# Mutating a nanobody against a Pseudomonadota transcriptional regulator

The target is a transcriptional regulator from Pseudomonadota: MGIIKKETNVTPTFSEKPTPEEVKAARINAGLTQVQAAARFGYSLRNWQAKEDAGSNGRSLSIGEYELLLLMGNSHPTLVATHRVVTKLTNK

The starting nanobody, numbered sequentially and not by an antibody scheme: QVQLVESGGGLVQAGGSLRLSCAASGSIDDNFILGWYRQAPGKQREVVATSFGGGNAIYADSVKGRFTISRDNDKNTVDLQMNNLKPEDTADYYCRARNLAGGGSNGPYWGQGTQVTVSS

Backbone model:
Amino acid sequence: MGIIKKETNVTPTFSEKPTPEEVKAARINAGLTQVQAAARFGYSLRNWQAKEDAGSNGRSLSIGEYELLLLMGNSHPTLVATHRVVTKLTNK
Amino acid sequence: QVQLVESGGGLVQAGGSLRLSCAASGSIDDNFILGWYRQAPGKQREVVATSFGGGNAIYADSVKGRFTISRDNDKNTVDLQMNNLKPEDTADYYCRARNLAGGGSNGPYWGQGTQVTVSS
């Protein structure tokens, strides 16, 4: 019998990419227009729209991109994200 | 595996109300995205409401202010309260669940549907 002591930092992850409908729902939940989401994730608007269209041959978001979108909408099942407060210091 | 069974559909007059219920055979927790969908004759299935695990919910524009999705993790149910029903709400209504947690049974899982008919 072997006992392996291991400090694990495993966050549950999704096992499949989101469907187009799941992408759309997560975007709306995050309060983003399609233009804003495309810009945030580095896609053209047309490419983003294909990710929300079940009838297109477009590719959906990756699992990691979907997790970020859920975090932006405060709907990730195990994680929360907050804005970092940036304080600009001035030299005196 | 999760099995979903919808109930509460029927015939109702315009302006009336119905409450649909979806019972899950397994435990539901905040790792689940839950939703109600509908499909009218000759049309594509569309999302009606989505319930996220953190308590957020979103709705199709056509039903905002009239429909409310709610989940009860202790009873393993997700319900759709439908008020001020209109003939265009006539459709088969389907419950959907997707487990976001890894480690096996993610879905999506679909119910068999419950018919809602709204007469004028």

The structures and outcomes described here are computed predictions, plausible but untested by experiment.

Step 1. I58A: a worse binder, by prediction. In the starting design, Ile58 in the binder's CDR2 lies against Ala25, Ile28 and Asn29 on a target helix. Alanine cuts that branched side chain back to a methyl group, and the model no longer places the nanobody reliably. Lost nonpolar contact may be the cost in this background, but there is no trustworthy structure to check that against. The starting design remains the incumbent.

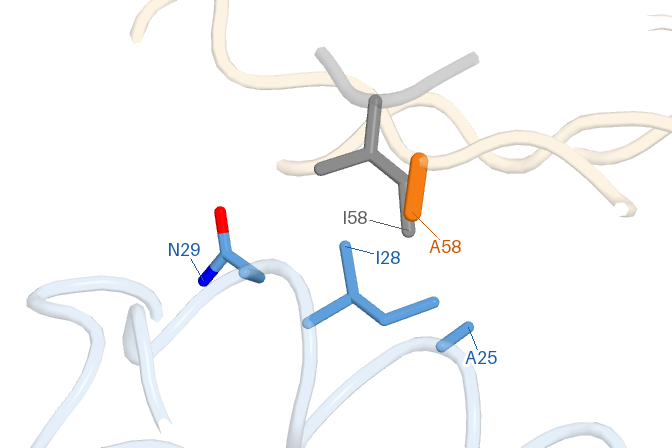
The I58A site, with the old side chain in gray, the new one in orange, and target residues Ala25, Ile28 and Asn29 in blue. Each close-up shows one of several predicted models, with close polar atoms joined by dashes; the text counts only contacts that most of the models share.

Step 2. With G107S included, the binder is expected to underperform the incumbent. Gly107 in CDR3 only grazes the target's Glu16, whereas serine makes a hydrogen bond to it, and the binder's Thr50 also comes to rest on target Ala25. Both look like gains, so the contacts do not explain the result. One possibility is that the loop needs the backbone freedom of glycine here.

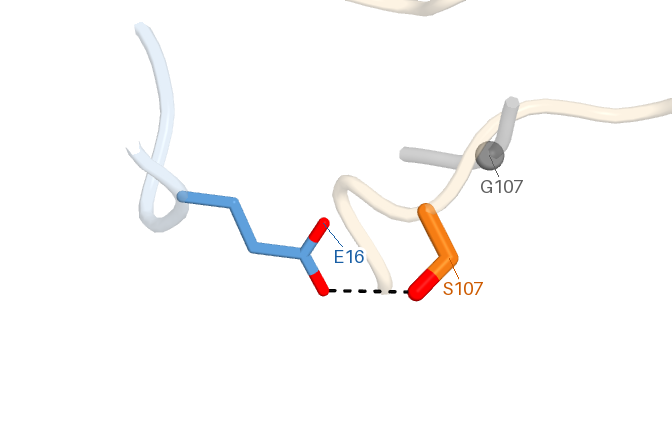
The G107S site beside target Glu16.

Step 3. What is modeled here is I58A/G102S, and it appears to impair binding. The binder's Ala58 still meets target Ile28 and Asn29 but loses the isoleucine's contact with Ala25, which binder Thr50 now touches. In CDR3, Ser102 keeps the main-chain hydrogen bond that glycine makes with target Thr13 and adds nothing new. Since I58A alone is already unfavorable in this background, the pair says little about the serine, except that it does not rescue the design.

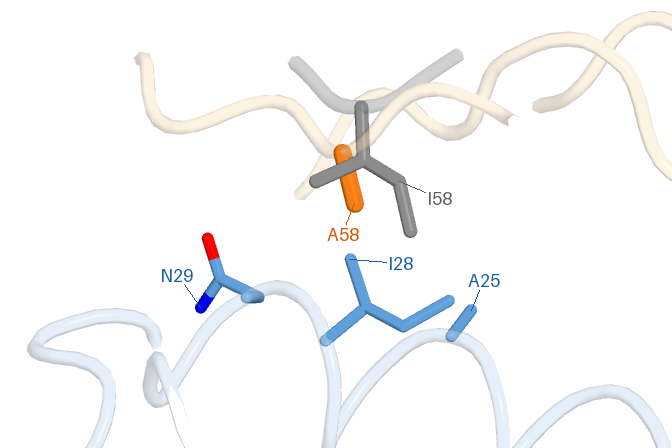
The I58A mutation of this pair, with target Ala25, Ile28 and Asn29.

Step 4. A57T: a far worse binder in the prediction. Ala57 has no lasting contact with the target, yet with threonine in its place the model finds no dependable binding mode. Direct contacts cannot account for that. The residue does sit between the binder's Asn56 and Ile58, which both engage the target, so a larger, β-branched side chain may disturb the way this stretch of CDR2 presents them.

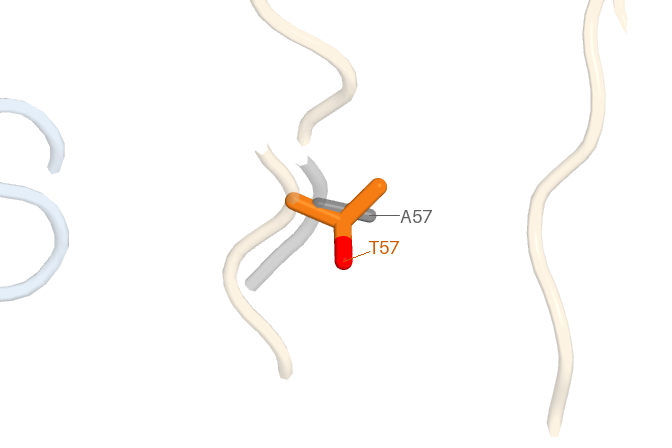
A57T laid onto the incumbent's pose, with no target residue near enough to draw.

Step 5. As long as it carries N56L/L100R, the binder is predicted to fall far short of the incumbent. Asn56 in CDR2 hydrogen-bonds to the target's Asn29 and Ser75 and to the backbone of its Gly73, while Leu100 in CDR3 rests on target Phe14 and Pro77. The mutations put a hydrocarbon in a polar site and a charge on a nonpolar patch, and the variant cannot be placed with any certainty. Either mismatch could be responsible, and this step does not separate them.

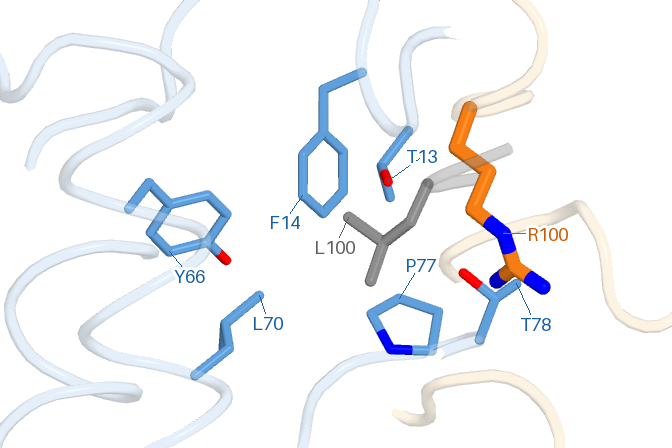
The L100R mutation among target Thr13, Phe14, Tyr66, Leu70, Pro77 and Thr78.

Step 6. Modeled on its own, N56L appears to impair binding severely. Leucine is close to asparagine in size and branching, but its side chain can neither donate nor accept a hydrogen bond. It has no way to replace the links to target Asn29, Gly73 and Ser75, which is probably why no convincing complex emerges. This mutation is enough to produce a loss like that of step 5, so the effect of L100R itself stays unknown.

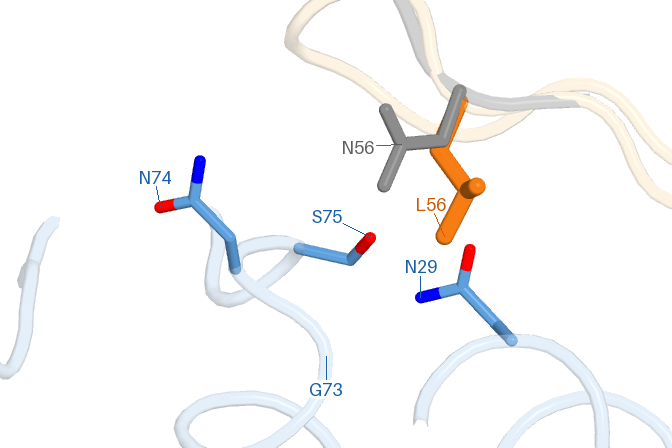
N56L laid onto the incumbent's pose, with target Asn29, Gly73, Asn74 and Ser75.

Step 7. A101L/G102A: a better binder, by prediction. In CDR3, Ala101 only brushes target Thr13, whereas leucine reaches the target's Phe14. Ala102 preserves the glycine's main-chain hydrogen bond to target Thr13 and adds contact with Ser15 on the same loop. Elsewhere, the binder's Arg98 gives up its hydrogen bond to the backbone of target Lys17. The likely gain is more buried surface along this target loop, with leucine a natural partner for an aromatic ring, although neither mutation can be credited alone. Both are carried forward in the new incumbent.

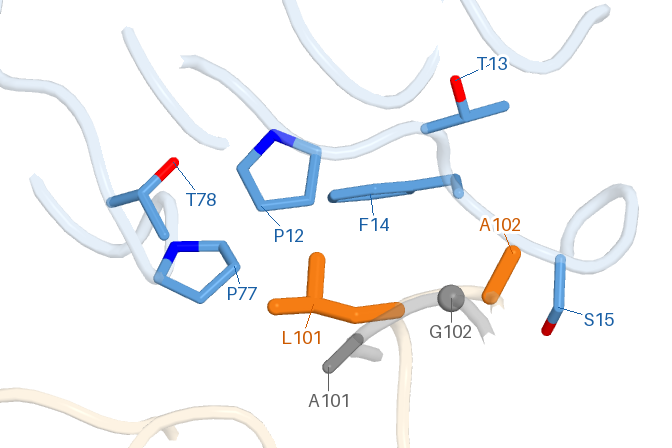
A101L/G102A with target Pro12, Thr13, Phe14, Ser15, Pro77 and Thr78.

Step 8. With G103R added, the binder is expected to trail the new incumbent. Neither glycine nor arginine at this CDR3 position holds a steady contact with the target, so the contacts offer no explanation. Gly103 directly follows the binder residues that lie along the target loop, and it may permit a turn that is harder to make with a side chain present.

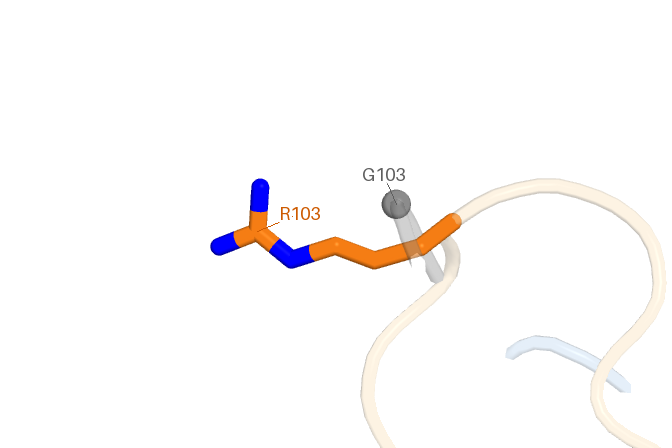
The G103R site, with no target residue close enough to be shown.

Step 9. The mutation modeled here is N56I, and it appears to weaken binding greatly. The hydrogen bonds from binder Asn56 to target Asn29, Ser75 and the Gly73 backbone are beyond an isoleucine side chain, and the model again fails to settle on a complex. Leucine and isoleucine branch differently but fare alike, which points to the missing amide more than to a particular shape.

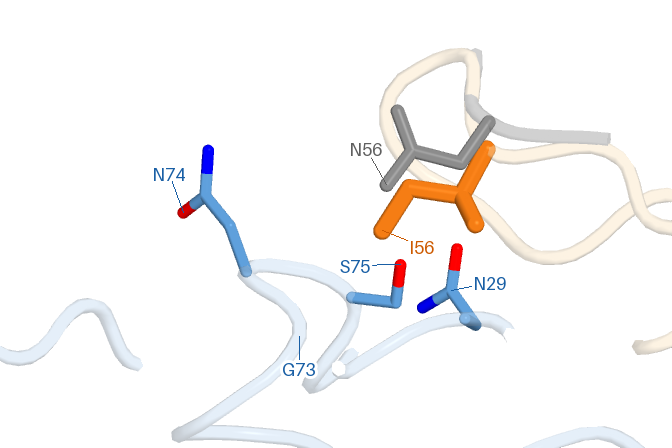
N56I superimposed on the incumbent's pose, near target Asn29, Gly73, Asn74 and Ser75.

Step 10. N106T: essentially no change in predicted binding. Asn106 in CDR3 hydrogen-bonds to target Ser15 in the starting design, but in the incumbent it only skims that residue. Threonine sits more closely against Ser15, and the binder's Leu100 picks up contact with target Tyr66. These additions seem too minor to matter, so the incumbent keeps its asparagine.

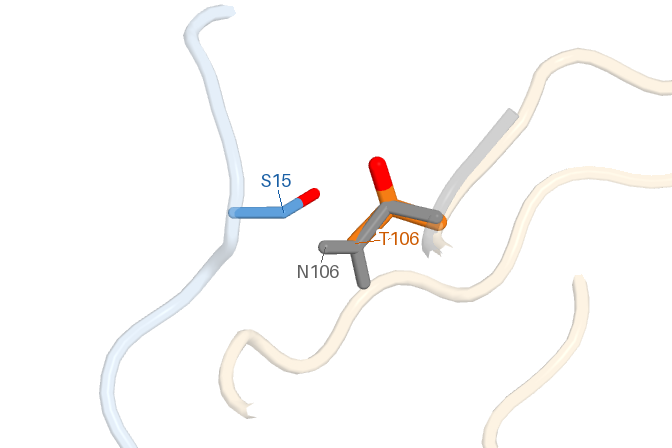
The N106T site next to target Ser15.

Step 11. As long as F52T/N56Y is included, the binder is predicted to lag far behind the incumbent. Phe52 in CDR2 spreads its ring over the target's Ala25, Ala26, Asn29, Leu70 and Ser75, a surface that threonine is too small to cover. Tyrosine at binder position 56 can form hydrogen bonds, but its hydroxyl lies much farther out than the asparagine amide. The variant has no reliable docking geometry. Lost packing and a misplaced polar group are both reasonable causes, and their shares cannot be told apart.

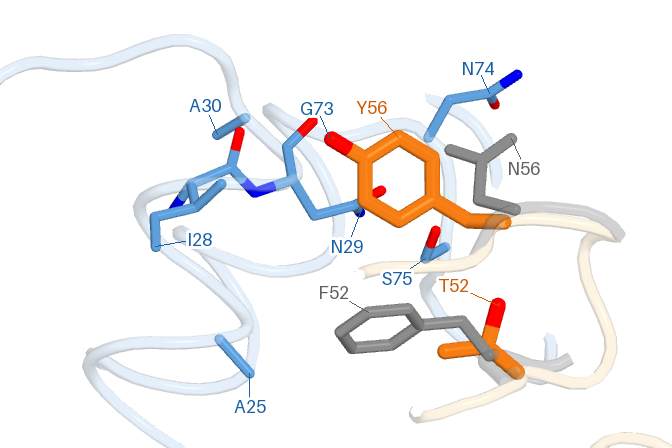
F52T/N56Y laid onto the incumbent's pose, with target Ala25, Ile28, Asn29, Ala30, Gly73, Asn74 and Ser75.

Step 12. What is modeled in this case is N106Q, and it appears to impair binding. Glutamine keeps the amide and extends it by a methylene, yet its contact with target Ser15 is as marginal as the asparagine's. The contacts therefore leave the loss unexplained. Given that threonine is tolerated, this binder position may simply accommodate a short side chain better than a long, flexible one.

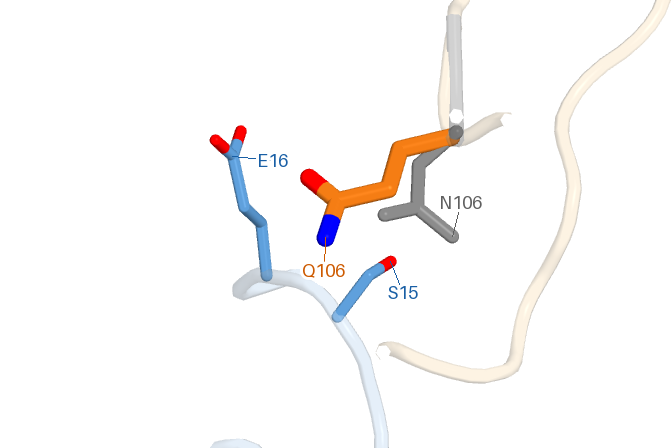
The N106Q site with target Ser15 and Glu16.

Step 13. N99W: a far worse binder, as computed. Asn99 makes only glancing contact with target Ser15, so there is little direct interaction to lose, but the tryptophan variant cannot be docked with confidence. Its CDR3 neighbors, Arg98 and Leu100, both engage the target. A bulky indole between them may force the loop into a shape that no longer presents them properly.

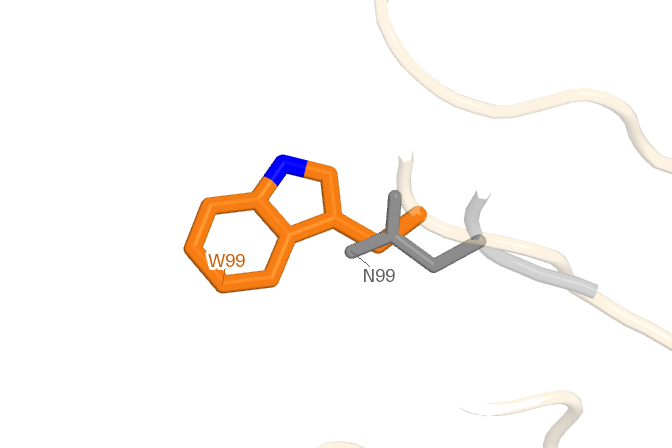
The N99W site, with no target residue within drawing distance.

Step 14. Carrying D30S/F32Y, the binder is expected to underperform the incumbent. Both positions are in CDR1, which hardly takes part in the interface. Serine at 30 just grazes target Pro77, as the aspartate does, and neither aromatic residue at 32 keeps a contact with the target. Nothing in the contacts accounts for the drop. Removing the charge or adding the ring hydroxyl might act indirectly, through the nanobody's own loops.

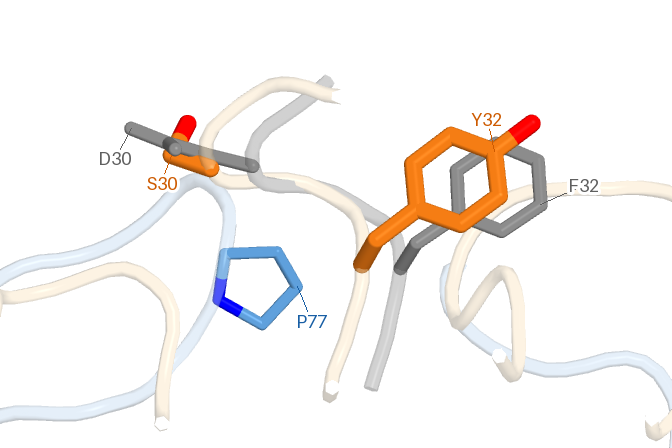
D30S/F32Y shown with target Pro77.

Step 15. Here the model is given R96W, which appears to damage binding badly. Arg96, at the base of CDR3, forms a salt bridge with the target's Glu22. Tryptophan lies against the same glutamate but cannot balance its charge, and covering a carboxylate while removing a charged partner is probably costly. A new salt bridge between binder Arg45 and target Glu21 does not make up the difference.

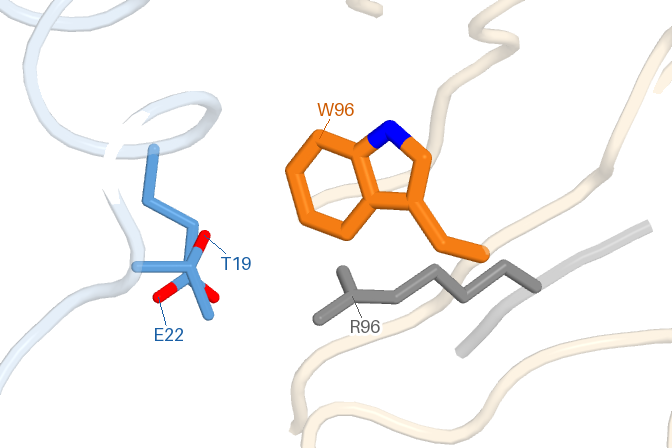
The R96W site with target Thr19 and Glu22.

Step 16. I58A, now on top of A101L/G102A: a better binder, by prediction. This time alanine keeps the isoleucine's contacts with target Ala25, Ile28 and Asn29. The binder's Asn56 trades its hydrogen bond to target Asn29 for one to the backbone of Asn74, and binder Leu101 gains contact with target Thr78. The same mutation is unfavorable in step 1, so its effect depends on the CDR3 sequence. Perhaps the smaller side chain lets the nanobody settle slightly differently, which pays only when the altered CDR3 can take advantage of the shift. This variant becomes the incumbent.

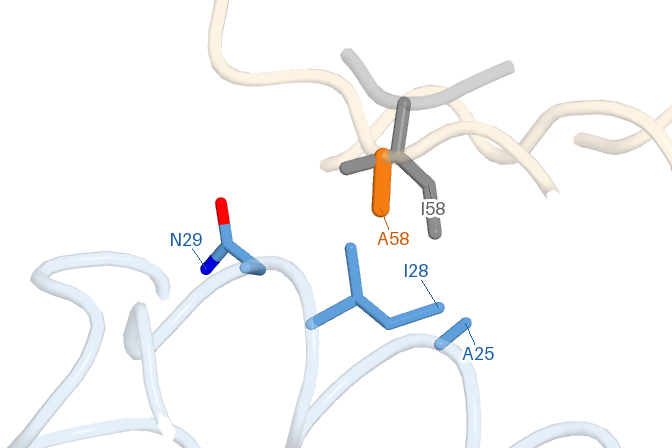
I58A in the A101L/G102A background, with target Ala25, Ile28 and Asn29.

Step 17. With G103R/G107S included, the binder is predicted to fall below the incumbent. Arg103 hydrogen-bonds to the backbone of target Thr13, where glycine has no lasting contact, while binder position 107 stays clear of the target before and after. Meanwhile, the binder's Leu100 loses its main-chain hydrogen bond with target Ser15, and binder Ala102 loses both its bond to Thr13 and its contact with Ser15. CDR3 seems to peel away from the target loop. Each mutation is also unfavorable alone in an earlier background, and neither is kept.

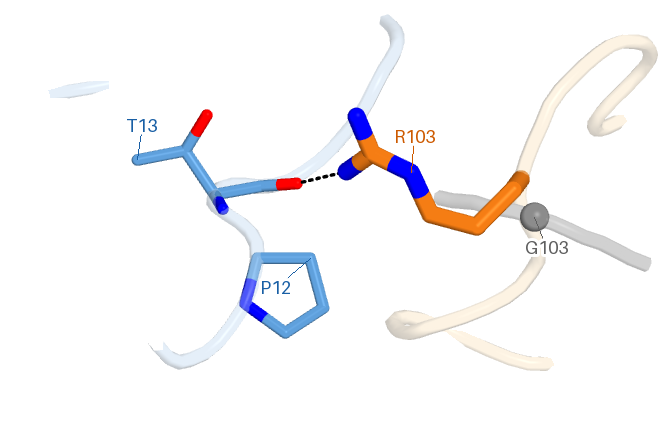
The G103R mutation of this pair, with target Pro12 and Thr13.

The best design overall is the one from step 16, carrying I58A/A101L/G102A: QVQLVESGGGLVQAGGSLRLSCAASGSIDDNFILGWYRQAPGKQREVVATSFGGGNAAYADSVKGRFTISRDNDKNTVDLQMNNLKPEDTADYYCRARNLLAGGSNGPYWGQGTQVTVSS

It is predicted to bind far better than the starting nanobody, although the modeled interface is only moderately certain.

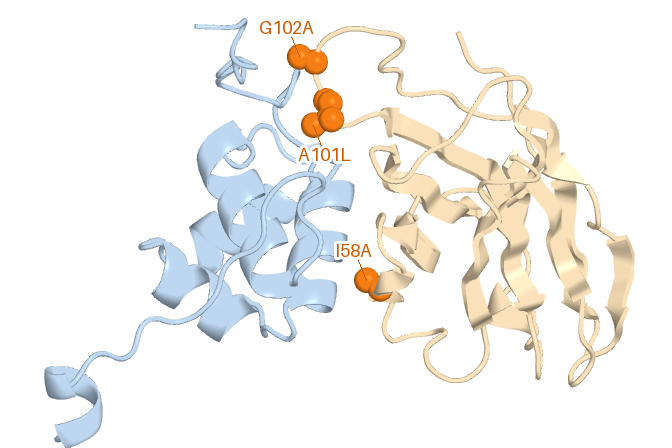
The whole final complex, with the target in pale blue, the binder in pale orange and the side chains that differ from the start as orange spheres.

The predictions favor a binder that holds the target's helix from Glu21 to Asn29 together with the loops around Phe14 and Ser75. In CDR2, that means a broad aromatic side chain at 52, spanning target Ala25, Ala26, Asn29, Leu70 and Ser75, although the case for Phe52 rests on its contacts because it is never mutated alone. Position 56 calls for a compact polar group, with asparagine bonding to target Ser75 and the nearby backbone. Alanine is preferred to threonine at 57, and to isoleucine at 58 only once A101L/G102A is present. The binder's Thr50 also meets target Ala25, while framework residues Tyr37 and Val47 lie against target Glu21.

In CDR3, the modeled interface favors positive charge opposite target Glu22, supplied by Arg96 and Arg98, with direct evidence for Arg96. It also favors aliphatic side chains at binder positions 100 and 101, covering target Phe14, Pro77 and Thr78, and a small residue at 102. With these in place, the binder's main chain pairs with that of target Thr13 and Ser15. Binder position 106 accepts a short polar residue, either asparagine or threonine.

The predictions argue against a hydrophobic residue at binder position 56, tryptophan at 96 or 99, a longer amide at 106, and the tested replacements for Gly103 and Gly107. Several of these positions have little or no contact with the target, so residues that may shape a binding loop deserve as much care as those that face the target.